The target is a DUF3310 domain-containing protein from Agrobacterium vitis.

Target sequence: MHENAQTVDHPAHYGSAADPYEVIKVLKAWLSREEFIGALKFNIIKYQARANKKDGAQDYAKSAWYAAYLDDFLKRNPA

Starting minibinder sequence: DESEVYEQLKEDLSELLEIAKEKGIDPKFVKDIEKMLKAIEDDPDADPKDLAKLRLAFIKYLDKNN

Predicted starting complex, target first:
């Protein structure tokens, strides 16, 4: 039997927030490597800080997405 | 679209600054960043990259205070 599952019946199909892939694409174009790494860190921290004030499960998932992206980026683009 | 991303970056910074104020994190640092954000917002010729770089000042602050 599954533990408690979160209800996700009606997630927003259209968000007022930018697509994470579009955010990353723009930041890569604007920033140097080290600045881009910092930008990913900013998003990780922001979503963790927000999780206690708003939708914690979704914000932790967004933070984890940026952390996974950063990990993969560092492996593909060593210093 | 860069315009959507710019608005998202601005909203993200404003949210994190508000949380920092509530937690009592370095009021001088927070005021300095708020002044820089307002200067970027008030300048019709501001480079949108300046906002992205301003957000990195927050990361540099955290790194320095570890």
């Amino acid at each position: 039997m599954h533990e408690n599952a979160q209800t996700v019946d009606h997630p927003a199909h259209y968000g007022s927030a930018a697509d994470p892939y579009e955010v990353i694409k723009v930041l890569k174009a604007w920033l140097s490597r080290e600045e881009f790494i910092g930008a990913l860190k900013f998003n990780i921290i922001k979503y963790q800080a927000r999780a206690n004030k708003k939708d914690g499960a979704q914000d932790y998932a967004k933070s984890a997405w940026y952390a996974a992206y950063l990990d993969d980026f560092l492996k593909r683009n060593p210093a | 679209d860069e315009s959507e991303v710019y608005e998202q970056l601005k909203e993200d910074l404003s949210e994190l600054l508000e949380i920092a104020k509530e937690k009592g994190i370095d009021p001088k640092f927070v005021k300095d960043i708020e002044k820089m954000l307002k200067a970027i917002e008030d300048d019709p010729d501001a480079d949108p990259k300046d906002l992205a770089k301003l957000r990195l000042a927050f990361i540099k602050y955290l790194d320095k205070n570890n």

Nothing here is measured in the laboratory: all structures and binding effects are computational predictions.

What is the binder mutation pair R55->Q + D63->E likely to do to binding, with the starting design as the reference?

Prediction: Likely enhance it. In the binder's third helix, Q55 lies against target F42 just as R55 does. D63 has no lasting partner, whereas the longer E63 forms a salt bridge with target K41. That bridge may explain the gain, though neither mutation is tested alone. This mutant becomes the reference.

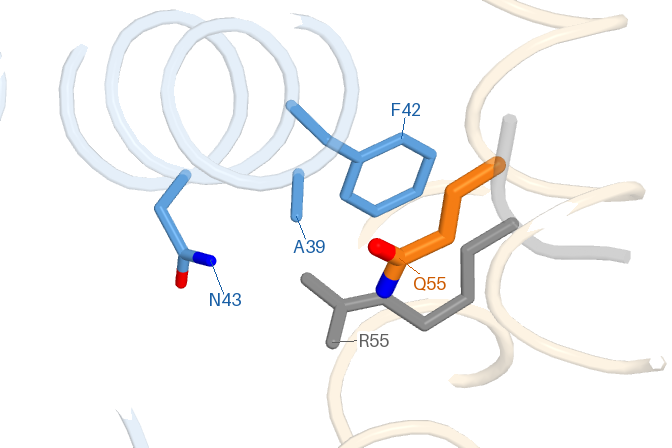
R55->Q is shown near target A39, F42 and N43, with the old side chain gray, the new one orange and target residues blue. Throughout, dashed lines are the polar contacts of just the one model drawn; the text follows the consensus of the predictions, so the two can differ.

Does I19->V make the binder stickier to the target?

Prediction: No, much less sticky. I19, in the first helix, rests against target A49, R50 and K53. Valine, one carbon shorter, reaches only A49, and binder E15 also stops nestling against R50. Isoleucine's extra length seems necessary to meet the hydrocarbon stems of those basic residues. I19 stays.

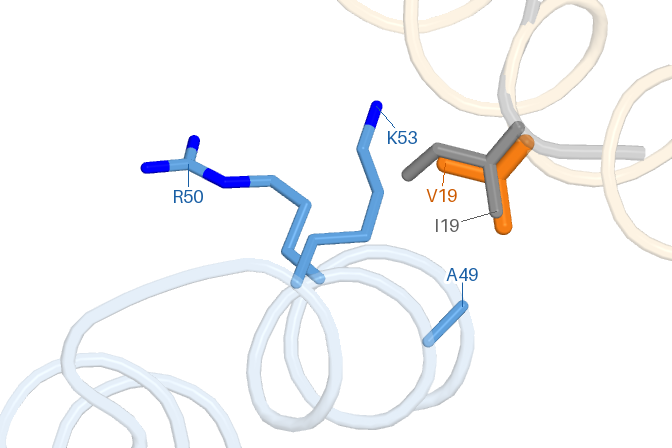
I19->V is shown beside target A49, R50 and K53.

Does the Q8->N mutant gain or lose affinity compared with the reference?

Prediction: It loses affinity. Both amides touch target V23 from the first helix, and binder D12 even adds contact with target K46, so the contacts do not explain the decline. Q8 is retained.

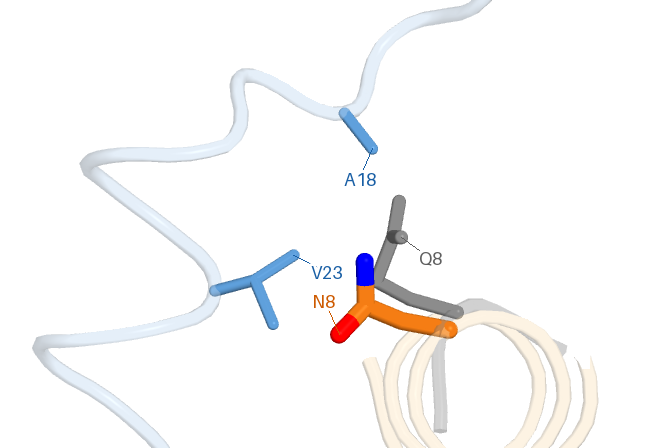
Q8->N is shown with target A18 and V23.

What is F58->I likely to do to binding?

Prediction: Likely strengthen it. Ring and branched chain alike meet target F42 from the third helix, while binder E15 loses its close packing with target R50. Isoleucine may fit more comfortably beside F42, but the contacts offer no clear reason. I58 is carried forward.

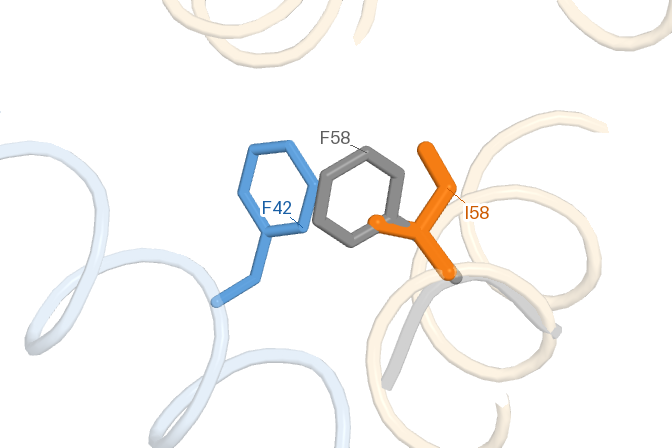
F58->I is shown next to target F42.

Does K49->F + A52->Y make the binder stickier?

Prediction: No, far less sticky, and no reliable bound arrangement emerges. In the reference's third helix, K49 lies along target W30 and hydrogen-bonds to its backbone, while A52 touches target L31. Phenylalanine cannot donate that side-chain bond, and tyrosine may crowd a space suited to alanine. Both mutations are dropped.

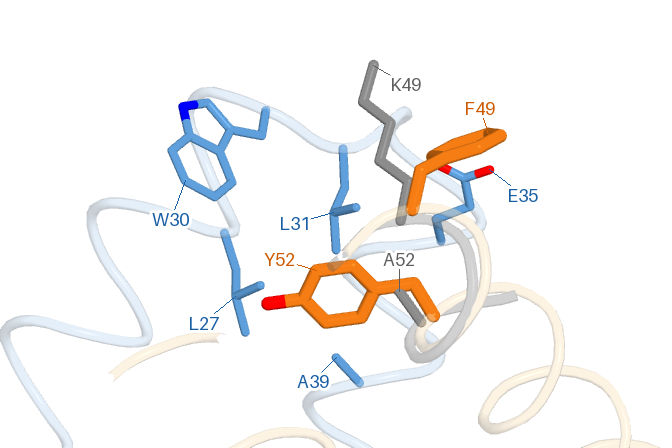
K49->F + A52->Y is overlaid on the reference pose, near target L27, W30, L31, E35 and A39.

Is affinity gained or lost with Q8->E + L13->E?

Prediction: Much of it is lost, and the binder cannot be placed with confidence. In the reference, Q8 touches target V23 and L13 touches target F42. Putting carboxylates against these nonpolar surfaces probably costs hydration without supplying a charged partner, though the separate effects are unknown. The reference stands.

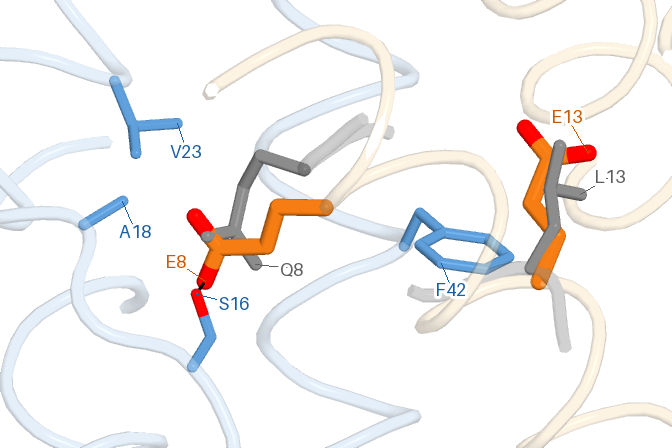
Q8->E + L13->E is shown with target S16, A18, V23 and F42.

How is E2->L + V5->A likely to affect binding?

Prediction: Likely enhance it. At the start of the first helix, L2 takes over E2's contact with target W30, offering the ring a nonpolar neighbor. A5 gives up V5's contact with target V23 but keeps V26, L27 and W30. Binder L9 now reaches W30, K49 reaches target L31, and D12 hydrogen-bonds to target N43, suggesting that the binder settles more closely. Both mutations enter the reference.

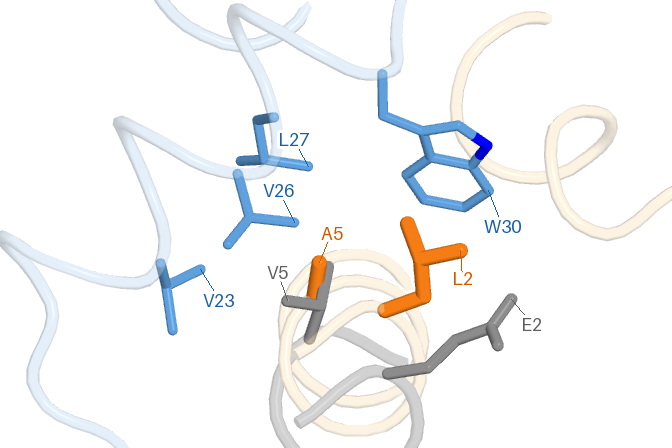
E2->L + V5->A is shown against target V23, V26, L27 and W30.

Is the binder stickier with Q8->F + I19->E + I59->W?

Prediction: No, much less sticky, with no dependable pose. The mutations disturb Q8 against target V23, I19 against target A49, R50 and K53, and third-helix I59 against target K41 and F42. Glutamate might seem suited to R50 and K53, but it sacrifices isoleucine's nonpolar surface, and either new ring could cause crowding. None is kept.

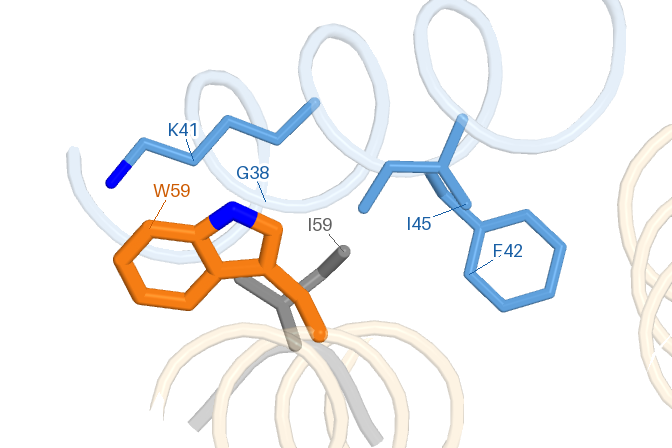
I59->W is superimposed on the reference pose beside target G38, K41, F42 and I45.

Does the L2->Q + L9->K mutant gain or lose affinity against the reference?

Prediction: It loses a great deal, and its position on the target becomes uncertain. In the reference, both leucines cover target W30, and L9 also meets target L27. An amide and a charged amine are probably poor substitutes on this greasy patch. The leucines remain.

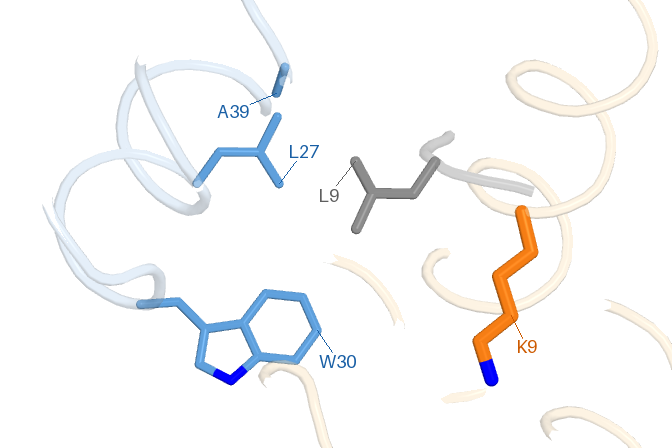
L9->K is laid onto the reference pose near target L27, W30 and A39.

What is Y6->F + L13->N likely to do to binding?

Prediction: Likely diminish it sharply, leaving no convincing complex. First-helix Y6 only grazes target W30, whereas L13 sits against target F42. The short, polar asparagine is therefore the likelier cause, although losing tyrosine's hydroxyl could also matter. The reference is unchanged.

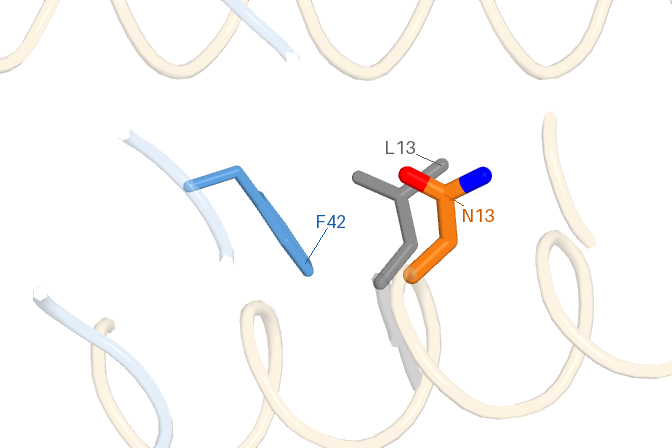
L13->N is shown beside target F42.

Does E15->W + K53->R make the binder stickier?

Prediction: No, far less sticky. First-helix E15 forms salt bridges with target K46 and R50; tryptophan touches both but cannot pair with their charges. In the third helix, K53 scarcely reaches target E35, while R53 bridges to it, as does binder K49 in this mutant. Meanwhile, binder D12 loses its hydrogen bond to target N43, L16 loses K46, and I19 loses A49. The new bridges apparently cannot offset the disruption along the first helix, and the mutant is set aside.

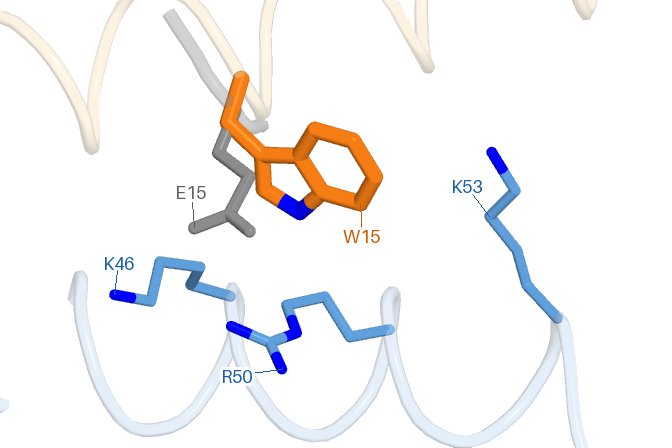
E15->W is shown with target K46, R50 and K53.

Does affinity rise or fall with D12->N + L56->M?

Prediction: It falls steeply, and no trustworthy pose is found. First-helix D12 touches target F42, hydrogen-bonds to N43 and forms a salt bridge with K46. Asparagine keeps the shape but removes the charge, a plausible cause. Methionine also replaces third-helix L56 against target E34, so the cause is not isolated. Neither mutation is adopted.

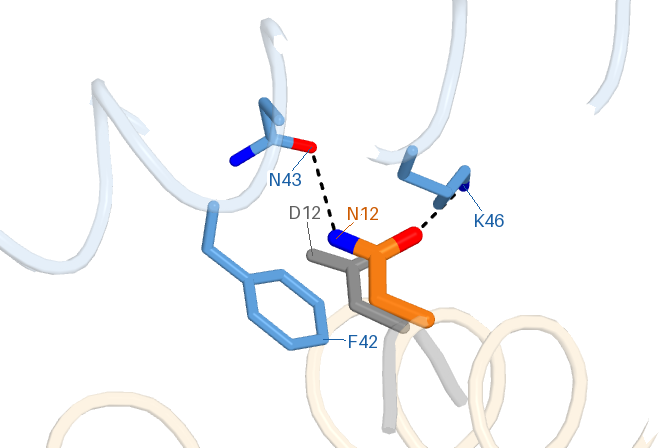
D12->N is shown among target F42, N43 and K46.

What is L9->A likely to do to binding?

Prediction: Likely weaken it greatly, with no well-defined complex. Alanine's methyl group probably cannot span the space that leucine fills against target L27 and W30. Together with the earlier lysine mutant, this single mutation suggests that position 9 needs bulk as well as nonpolar character. L9 stays.

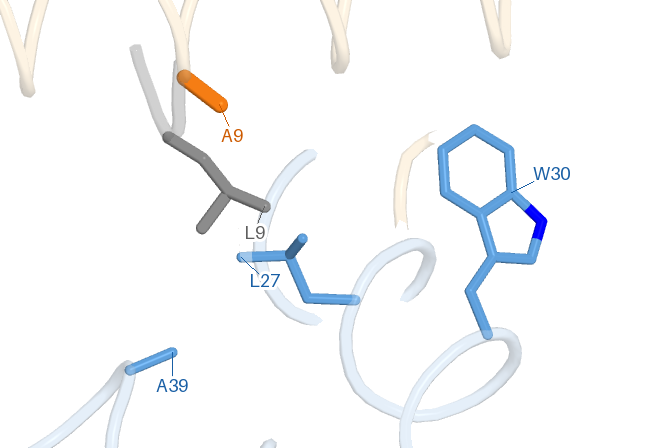
L9->A is shown near target L27, W30 and A39.

Does L17->I + K23->Y + I59->V make the binder stickier?

Prediction: No, about equally sticky. In the first helix, neither residue at position 17 holds a target contact, while Y23 leans on target K53, which K23 only brushes. V59 preserves I59's contacts with target K41 and F42. Binder E22 adds packing with K53, and L62 with target I45. The changes may be individually minor or may cancel, and the reference is kept.

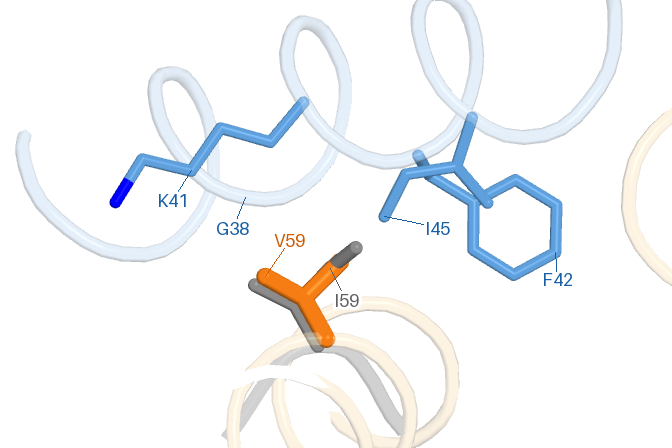
I59->V is shown with target G38, K41, F42 and I45.

Does the L16->Q + E22->R + P48->V mutant gain or lose affinity?

Prediction: It loses heavily, and its placement is unreliable. In the reference's first helix, L16 nestles against target F42, I45 and K46, and E22 pairs with target K53. Third-helix P48 touches target W30. Glutamine brings polarity to a largely nonpolar site, arginine puts like charges together, and valine removes proline's backbone constraint. Any of these could contribute, and all are discarded.

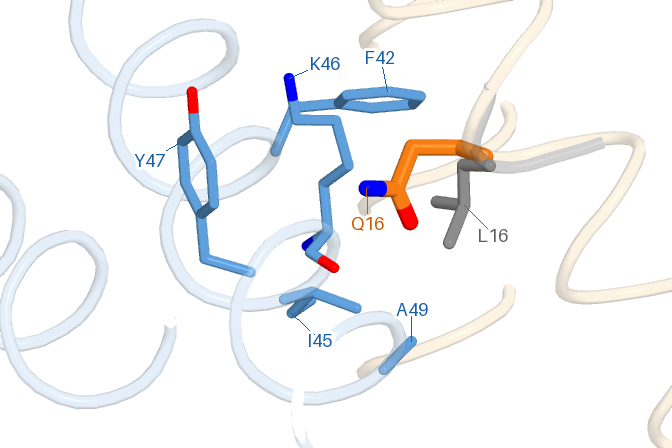
L16->Q is overlaid on the reference pose with target F42, I45, K46, Y47 and A49.

What effect is L13->M + L56->R likely to have on binding?

Prediction: Likely diminish it severely, with no credible docked structure. Methionine remains nonpolar, as suits L13's place against target F42, and arginine could in principle pair with target E34, which L56 touches. The contacts leave the result unexplained, though leucine's shape may matter at either site. Both leucines are retained.

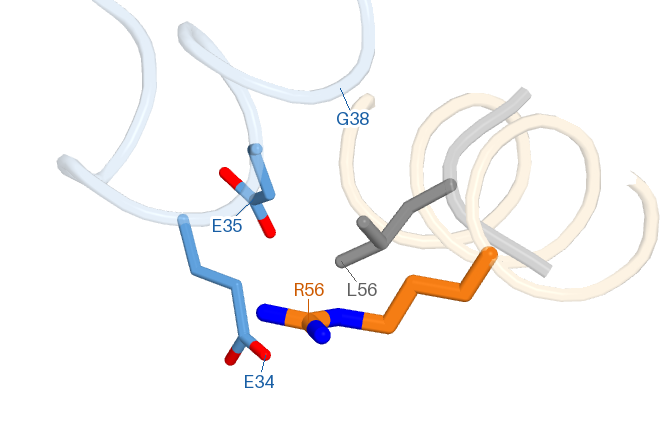
L56->R is superimposed on the reference pose near target E34, E35 and G38.

Is the binder stickier with D1->S + A20->M + K49->R?

Prediction: Yes, stickier. Position 1, in the terminal loop, only skims target V26 either way, and first-helix position 20 has no stable contact before or after. R49 gives up K49's packing and backbone hydrogen bond with target W30, keeps L31, and forms a salt bridge with E35. Binder L62 gains target I45, while A5 and L9 lose W30. The bridge is an appealing explanation, but R49 is not tested alone. This mutant becomes the reference.

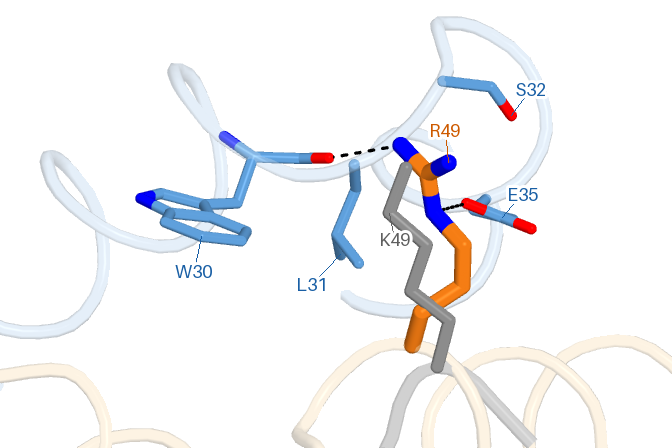
K49->R is shown beside target W30, L31, S32 and E35.

Is affinity gained or lost with A5->W + L13->I?

Prediction: It is lost. A5 touches target V26 and L27, whereas W5 meets V23, L27 and W30. I13 keeps the contact with target F42. Binder L2 gains V26, L9 trades L27 for F42, and Q55 gains A39, but Q8 loses V23 and D12 loses its hydrogen bond to N43. The large ring may displace the first helix, or isoleucine's branching may fit poorly. The reference stands.

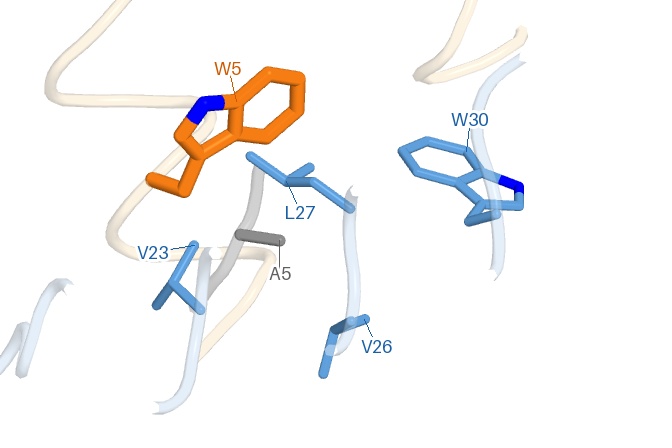
A5->W is shown against target V23, V26, L27 and W30.

The best design overall carries D1->S + E2->L + V5->A + A20->M + K49->R + R55->Q + F58->I + D63->E. It has a confidently modelled interface and is predicted to bind far better than the starting design.

Final sequence: SLSEAYEQLKEDLSELLEIMKEKGIDPKFVKDIEKMLKAIEDDPDADPRDLAKLQLAIIKYLEKNN

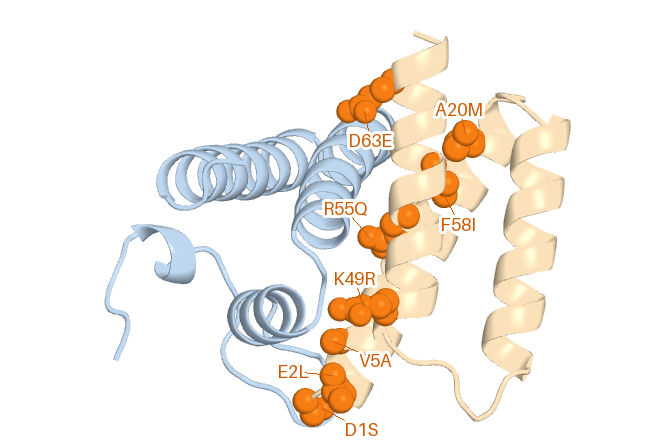
The final complex shows the target in pale blue, the binder in pale orange, and side chains that differ from the start as orange spheres.

The predictions favor a binder whose first and third helices cover the target's nonpolar surface with closely fitted side chains. Binder L2, A5, Q8 and L9 serve the patch formed by target V23, V26, L27 and W30, with a small A52 beside L31. Binder L13, L16, I58 and I59 gather around target F42, and I19 spans A49, R50 and K53. Single mutations give the clearest preferences: glutamine over asparagine at 8, leucine over alanine at 9, isoleucine over valine at 19, and isoleucine over phenylalanine at 58.

Around this core, the models favor complementary charges: binder D12, E15, E22 and E63 face target K46, R50, K53 and K41, while binder R49 and K60 face target E35 and E34. The predictions argue against shortening positions 8, 9 and 19. With less certainty, because the mutations come in groups, they also discourage polar replacements at 9, 13 and 16, removing the acids at 12, 15 and 22, replacing L56, and adding large rings at 5, 52 or 59.